An exposed hydrophobic patch with charges on its rim poses a double problem: a binder has to cover the nonpolar side chains without burying a charge unpartnered. The target here, a bacterial acyl carrier protein, offers such a site, with leucines, a phenylalanine and a proline bordered by glutamates and a lysine. Every structure and binding outcome below is predicted by computation, and none is measured at the bench.

Target sequence: MRMSIEADLGRFICSEVVPEGGVTRGEALISSGKVDSLGLLQILGYIEQNYGVTLLASGNPKDFESIHTLSAAILRARTRSV

Starting binder: SINSAKGWSKATLKRKVAGFKGWAERSLRELRAKGKRSESEEEEIAILEKMLALLNEKERILNA

The predicted pose of the binder on its target:
């Protein structure tokens, strides 16, 4: 089954990164303290492997604020590479 | 689809941490060099500082 980027990323983060309690799509990831150093690397690794983008090249740290902003950044990165 | 950072070797983790730190440090340096920053740019600095704190801790653990 094919899911939107936001739905798929949200599933991954809530199941693998923040399994206790999860996070909502707009909730702060880093500022809340819910994502630790391993969690941050898990998110970046997942994005590289599953969407083929490296968000660091896009350069905006606010992209890492939430599942929603990350998903928008992934979409922008994929669109820009065309 | 679940092959995340947990499945990476220690050497790969070290390399990814170093790359991410480099990006965060360059981004922070550029923002701090501005004579005046917007509220949004101040928020970017705060996020970068938290990210660097997490990455420095991880690097210390990986190098221990």
């Amino acid at each position: 089954m094919r899911m939107s980027i936001e739905a798929d990323l949200g599933r991954f983060i809530c199941s693998e990164v923040v399994p206790e309690g999860g996070v909502t799509r707009g909730e702060a990831l880093i500022s809340s303290g819910k994502v630790d150093s391993l969690g941050l690397l898990q998110i970046l690794g997942y994005i590289e492997q599953n969407y083929g983008v490296t968000l660091l090249a896009s350069g905006n740290p606010k992209d890492f604020e939430s599942i929603h902003t990350l998903s928008a950044a992934i979409l922008r990165a994929r669109t820009r590479s065309v | 689809s679940i092959n995340s950072a947990k499945g990476w070797s220690k050497a790969t983790l070290k390399r990814k941490v170093a790359g991410f730190k480099g990006w965060a440090e360059r981004s922070l340096r550029e923002l701090r060099a501005k004579g005046k920053r917007s509220e949004s740019e101040e928020e970017e600095i705060a996020i970068l500082e938290k990210m660097l704190a997490l990455l420095n801790e991880k690097e210390r653990i990986l190098n221990a």

The 64-residue binder presents two helices and an N-terminal loop to the target. Each mutant is made from, and compared with, the best design so far, which I call the incumbent.

## Mutant 1: positions 17 and 50

Once Val17 to Ile and Lys50 to Phe are introduced, the predicted interaction weakens sharply. In the incumbent, Val17 on the first helix rests on target Leu41, and Lys50 on the second lies against target Ile30 and Ser31. The mutant has no reliable docked arrangement. Added bulk could be the trouble at either position, but the two cannot be separated.

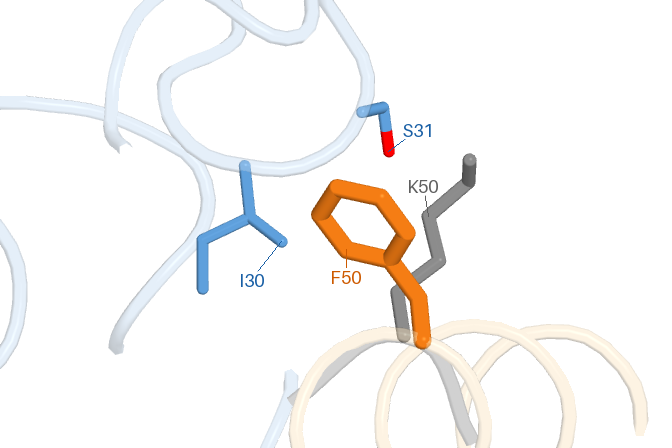
Lys50 to Phe, superposed near target Ile30 and Ser31, with the old side chain gray, the new one orange and target residues blue. The close-ups each come from a single predicted structure, whose polar contacts are dashed; the text goes by what most predictions agree on, which may be fewer bonds.

## Mutant 2: position 43

With Glu43 to Asp, predicted binding stays put. The shorter acid on the second helix still forms the salt bridge to target Lys62, so charge seems to matter more here than reach. The incumbent keeps Glu43.

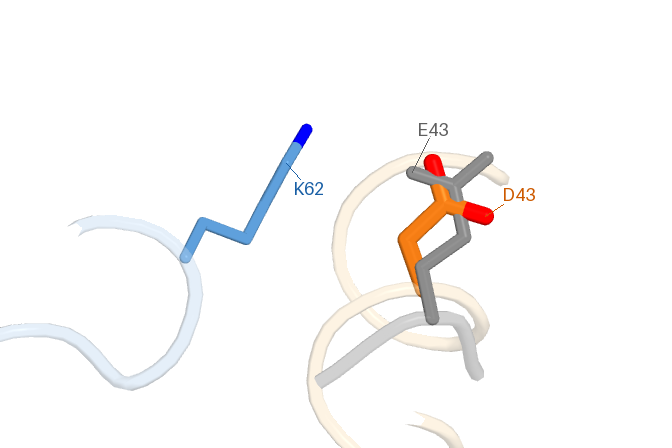
Glu43 to Asp beside target Lys62.

## Mutant 3: positions 43 and 50

With Glu43 to Lys and Lys50 to Leu, the binder is expected to hold the target far more loosely. No trustworthy pose emerges. Exchanging the partner of target Lys62 for a like charge is an obvious suspect, but this is also another failed pair that removes binder Lys50, so either replacement could be responsible.

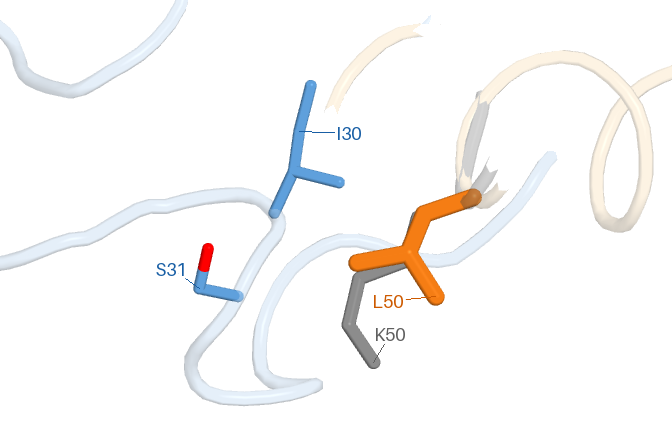
Lys50 to Leu, superposed near target Ile30 and Ser31.

## Mutant 4: position 13

The computed outcome of Leu13 to Arg is an improvement. On the first helix, leucine only grazes target Leu41, whereas arginine lies against it, plausibly using its long aliphatic stem while its charge stays solvated. Binder Trp8 also reaches Leu41 and binder Glu57 meets target Ser37, though binder Phe20 gives up target Leu40 and Phe64. This mutant becomes the incumbent.

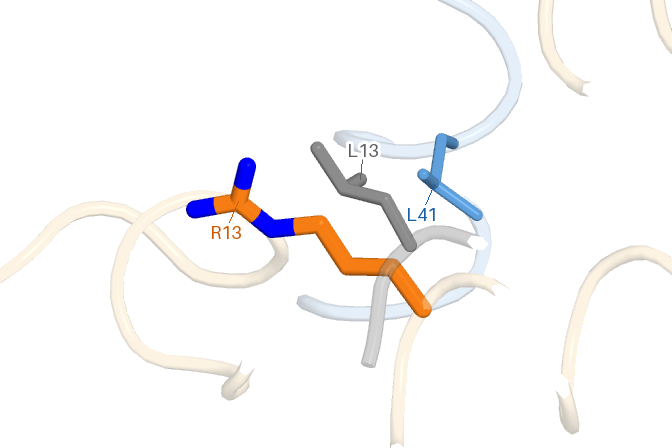
Leu13 to Arg beside target Leu41.

## Mutant 5: positions 16 and 19

Once Lys16 to Asn and Gly19 to Phe are introduced, the modelled interaction weakens greatly. Both sit on the first helix, where Lys16 pairs with target Glu48 and Gly19 makes no consistent contact. Neutral asparagine cannot form that salt bridge, and the new ring may be hard to accommodate, but without a dependable pose both explanations remain conjecture.

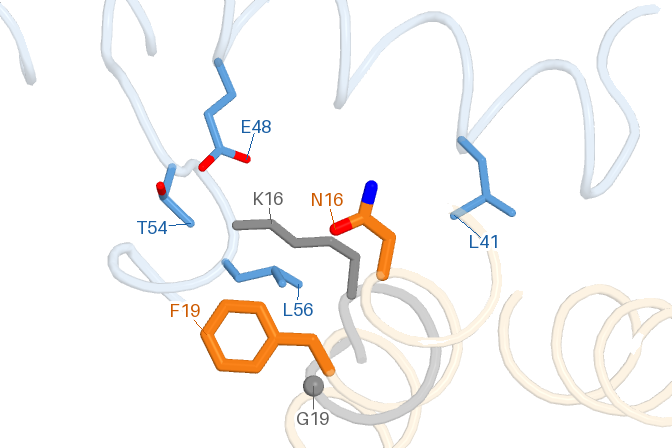
Lys16 to Asn and Gly19 to Phe, with target Leu41, Glu48, Thr54 and Leu56.

## Mutant 6: positions 13 and 47

With Arg13 to Val and Ile47 to Ala, predicted binding goes down steeply. The incumbent's Arg13 covers target Leu41, and its Ile47, on the second helix, sits against target Pro61 and Lys62. Both side chains shrink, presumably leaving nonpolar surface uncovered, and the mutant finds no convincing placement.

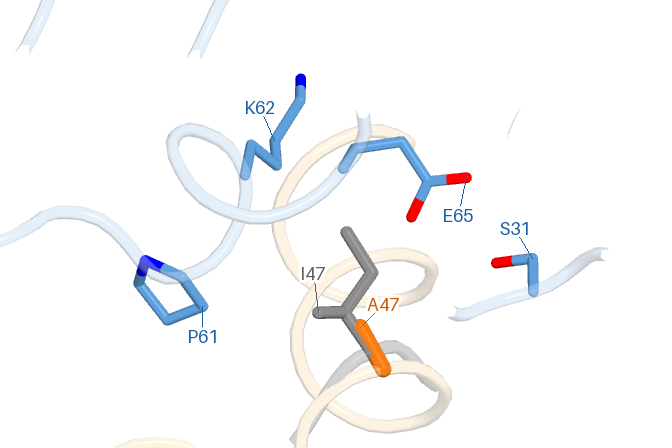
Ile47 to Ala, superposed near target Ser31, Pro61, Lys62 and Glu65.

## Mutant 7: positions 54 and 61

Given Leu54 to Thr and Ile61 to Tyr, the binder is predicted to bind much more loosely. Late in the second helix, Leu54 spans target Asp36, Ser37 and Leu40, while Ile61 just brushes Ser37. Threonine is shorter, more polar and less suited to a helix, and tyrosine adds bulk. The docking is too uncertain to say which matters.

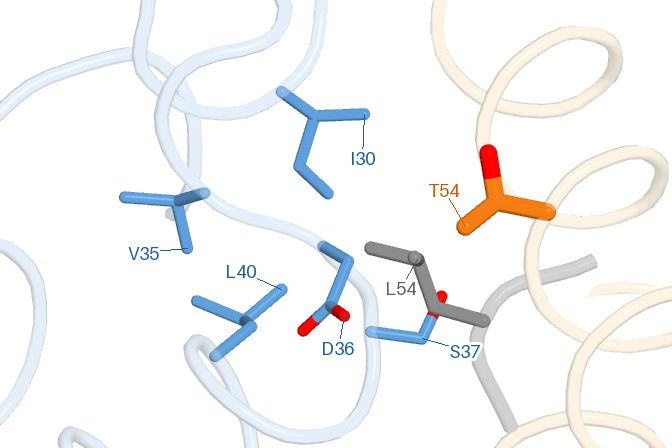
Leu54 to Thr among target Ile30, Val35, Asp36, Ser37 and Leu40.

## Mutant 8: positions 19 and 58

For Gly19 to Glu with Lys58 to Arg, the predicted outcome is a gain. Lys58, on the second helix, already touches target Ser37 and Leu41. Arginine keeps these, extends to target Leu38 and hydrogen bonds to Ser37, as suits its broad guanidinium group. Glu19 finds no lasting partner, but replacing glycine may steady the first helix, so the credit cannot be divided. Both replacements enter the incumbent.

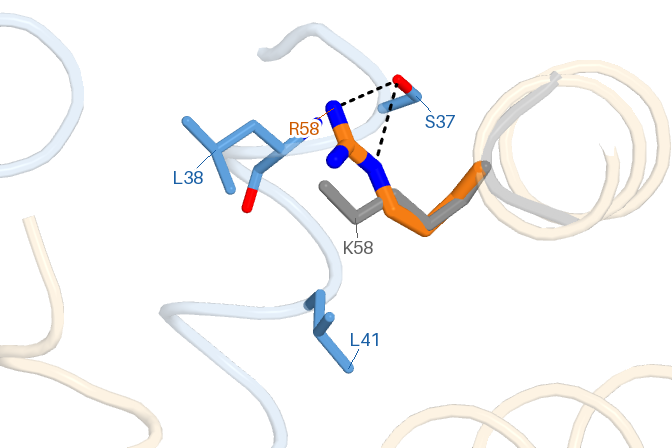
Lys58 to Arg with target Ser37, Leu38 and Leu41.

## Mutant 9: positions 16 and 44

Once Lys16 to Tyr and Glu44 to Val are introduced, the computed interaction weakens severely. Tyr16 lies on target Leu44 and Thr54, but the salt bridge to target Glu48 is gone. On the second helix, Val44 keeps the glutamate's contacts with target Pro61 and Lys62, while binder Ile47 slips off them toward target Glu65. Both pairs that remove Lys16 fare badly, which suggests, without proving, that its charge matters.

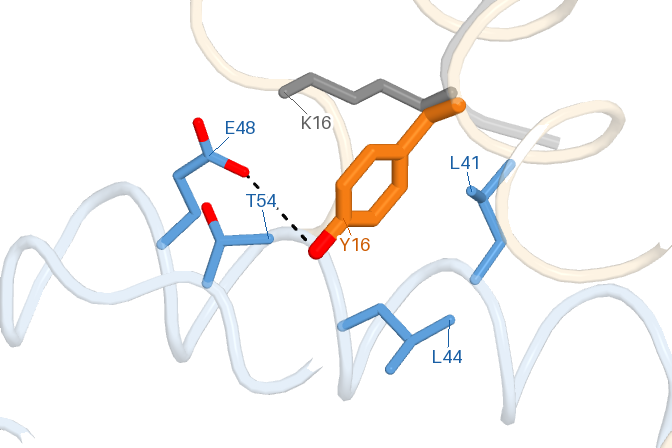
Lys16 to Tyr with target Leu41, Leu44, Glu48 and Thr54.

## Mutant 10: positions 5 and 20

With Ala5 to Val and Phe20 to Tyr, predicted binding goes up. In the N-terminal loop, Ala5 hardly reaches target Gln49, whereas valine settles on target Leu41 and Gln42. On the first helix, Tyr20 retains the ring's hold on target Leu44 and Leu56, adds Leu41 and hydrogen bonds to target Glu48. Tyrosine seems well matched to a spot where nonpolar surface meets a polar rim, though either replacement may contribute. This mutant is the new incumbent.

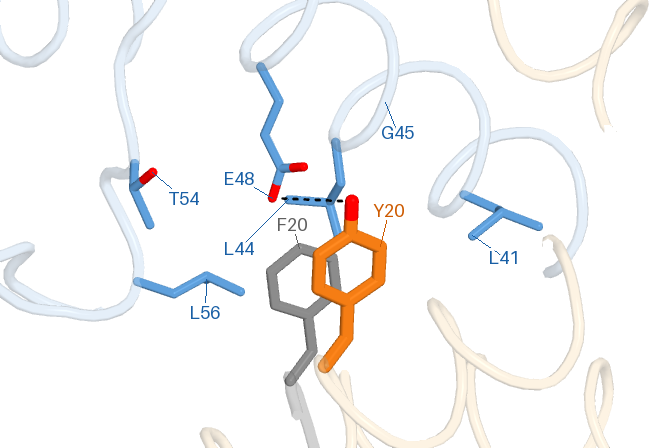
Phe20 to Tyr with target Leu41, Leu44, Gly45, Glu48, Thr54 and Leu56.

## Mutant 11: positions 25 and 27

With Glu25 to Gln and Ser27 to Leu, the binder is expected to bind about as before. Neither original residue, both on the first helix, engages the target consistently, and nor does Gln25. Leu27 does reach target Gly59, but the pair brings no clear benefit and is not kept.

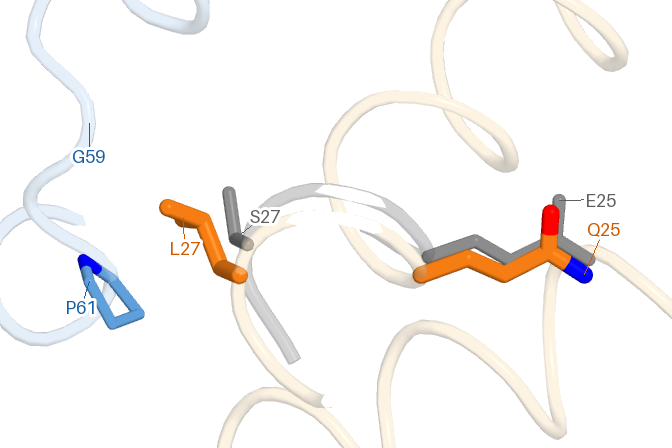
Ser27 to Leu and Glu25 to Gln, with target Gly59 and Pro61.

## Mutant 12: positions 5 and 27

The modelled outcome of Val5 to Ala with Ser27 to Leu is an improvement. Leu27 again covers target Gly59. Restoring alanine surrenders the valine's contacts with target Leu41 and Gln42, yet binder Trp8 now spreads onto target Leu44, Glu48 and Gln49. Since Leu27 brought no gain in its previous pairing, I suspect the smaller residue lets the loop seat its tryptophan better, although neither replacement is tested alone. Both are carried forward.

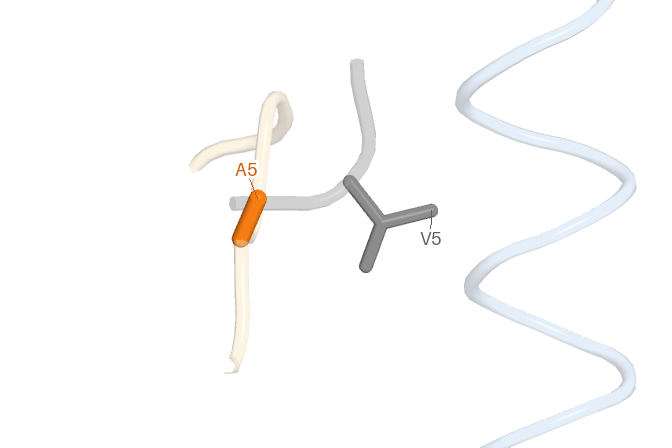
Val5 to Ala in superposition, with no target residue near enough to draw.

## Mutant 13: position 40

Once Ser40 to Asp is introduced, the predicted interaction persists essentially unaltered. This second-helix residue trades a hydrogen bond to target Lys62 for a salt bridge. Binder Glu43 already pairs with that lysine, so another acid may add little. Ser40 stays.

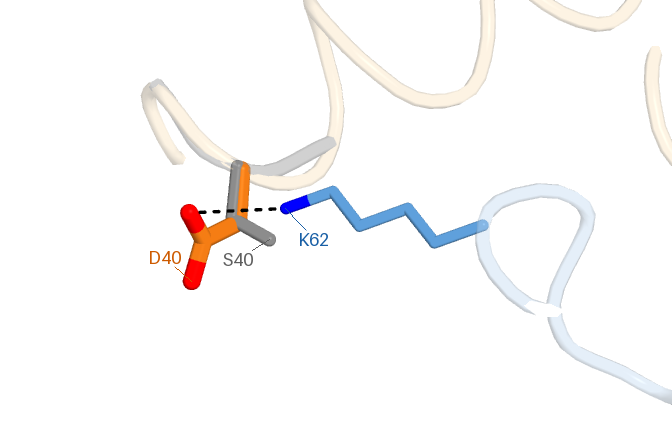
Ser40 to Asp beside target Lys62.

## Mutant 14: positions 20 and 54

With Tyr20 to Pro and Leu54 to Ile, computed binding drops heavily. In the incumbent, Tyr20 now covers target Leu44, Leu56 and Phe64 and hydrogen bonds to the backbone of target Leu55. Proline removes the ring and probably disrupts the first helix, while isoleucine reshapes the contact with target Asp36, Ser37 and Leu40. No credible pose results. Proline is my main suspect, but both mutants that replace binder Leu54 do poorly.

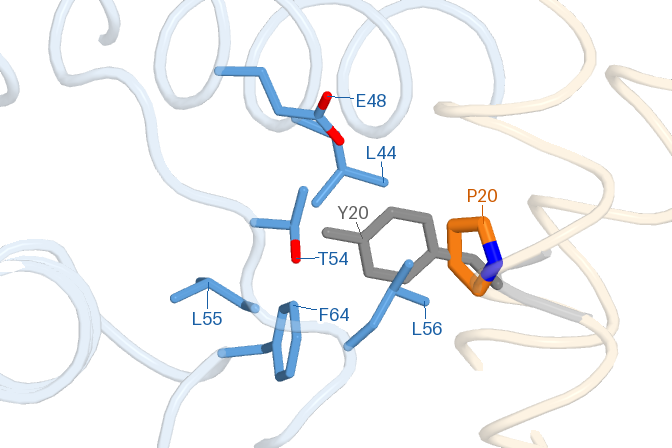
Tyr20 to Pro, superposed near target Leu44, Glu48, Thr54, Leu55, Leu56 and Phe64.

## Mutant 15: position 13

With Arg13 to Ser, the binder is predicted to hold the target much as before. Serine scarcely reaches target Leu41, and binder Val17 loses its contact there too. The arginine's packing therefore looks dispensable in this background, and contacts alone do not explain its earlier advantage over leucine. The incumbent retains Arg13.

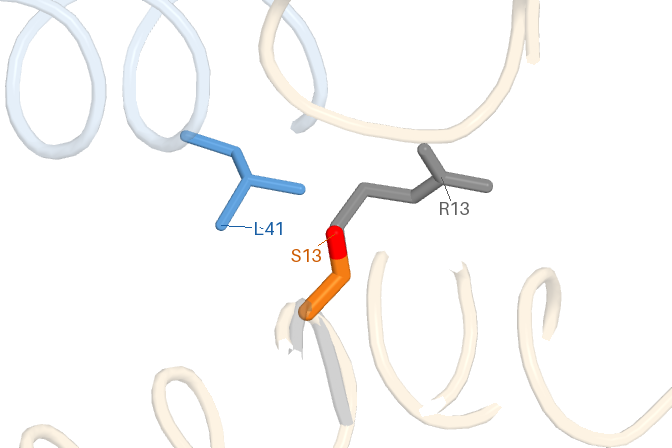
Arg13 to Ser beside target Leu41.

## Mutant 16: positions 44 and 48

The expected outcome of Glu44 to Ala with Leu48 to His is no real change. Both second-helix positions still touch target Pro61, though Ala44 no longer reaches target Lys62. The binder shifts, bringing its Trp23 to target Ala57 and its Leu27 to Pro61, while its Trp8 leaves target Leu41, Leu44 and Glu48. Gains and losses may cancel, and the incumbent stands.

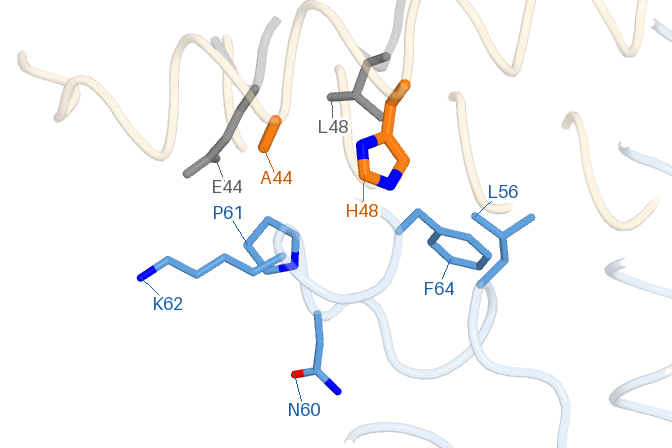
Glu44 to Ala and Leu48 to His, with target Leu56, Asn60, Pro61, Lys62 and Phe64.

## What the target asks of a binder

The best design overall is mutant 12, which has a confidently modelled interface and is predicted to bind far better than the start. It carries Leu13 to Arg, Gly19 to Glu, Phe20 to Tyr, Ser27 to Leu and Lys58 to Arg.

Final binder: SINSAKGWSKATRKRKVAEYKGWAERLLRELRAKGKRSESEEEEIAILEKMLALLNERERILNA

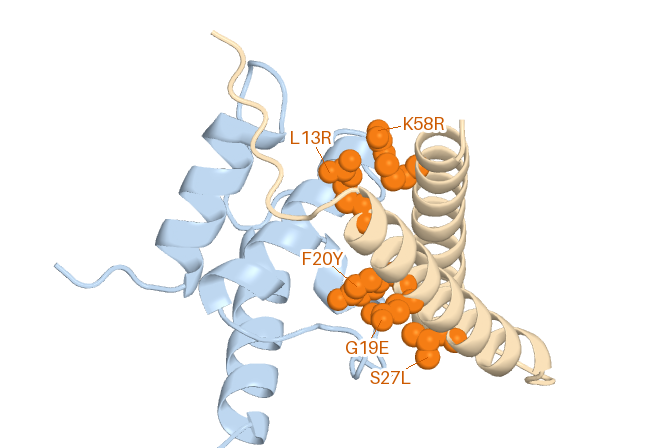
The final complex, with the target pale blue, the binder pale orange and side chains that differ from the start as orange spheres.

The predictions favor aromatic cover for the hydrophobic patch. Binder Trp8 lies over target Leu41, Leu44 and Gly45, binder Tyr20 over Leu44, Leu56 and Phe64, and binder Trp23 over Leu56, Pro61 and Phe64, with Tyr20 and Trp23 also hydrogen bonding to the target's backbone. The binder's second helix supplies aliphatic side chains, with Ile47 on target Pro61 and Met51, Leu54 and Leu55 around target Leu40. Trp8, Trp23, Met51 and Leu55 are never replaced, so their case rests on contacts alone.

At the rim, the models favor binder Lys16 opposite target Glu48, an acid at binder position 43 opposite target Lys62, and binder Arg58 at target Ser37. A small residue at binder position 5 appears to suit Leu27, while positions 13, 40, 44 and 48 tolerate some variation.

The predictions argue against proline at binder position 20, a positive charge at 43, shrinking Ile47, and replacing Lys16, Lys50 or Leu54. Each of these warnings comes from paired replacements, so none is pinned to a single residue.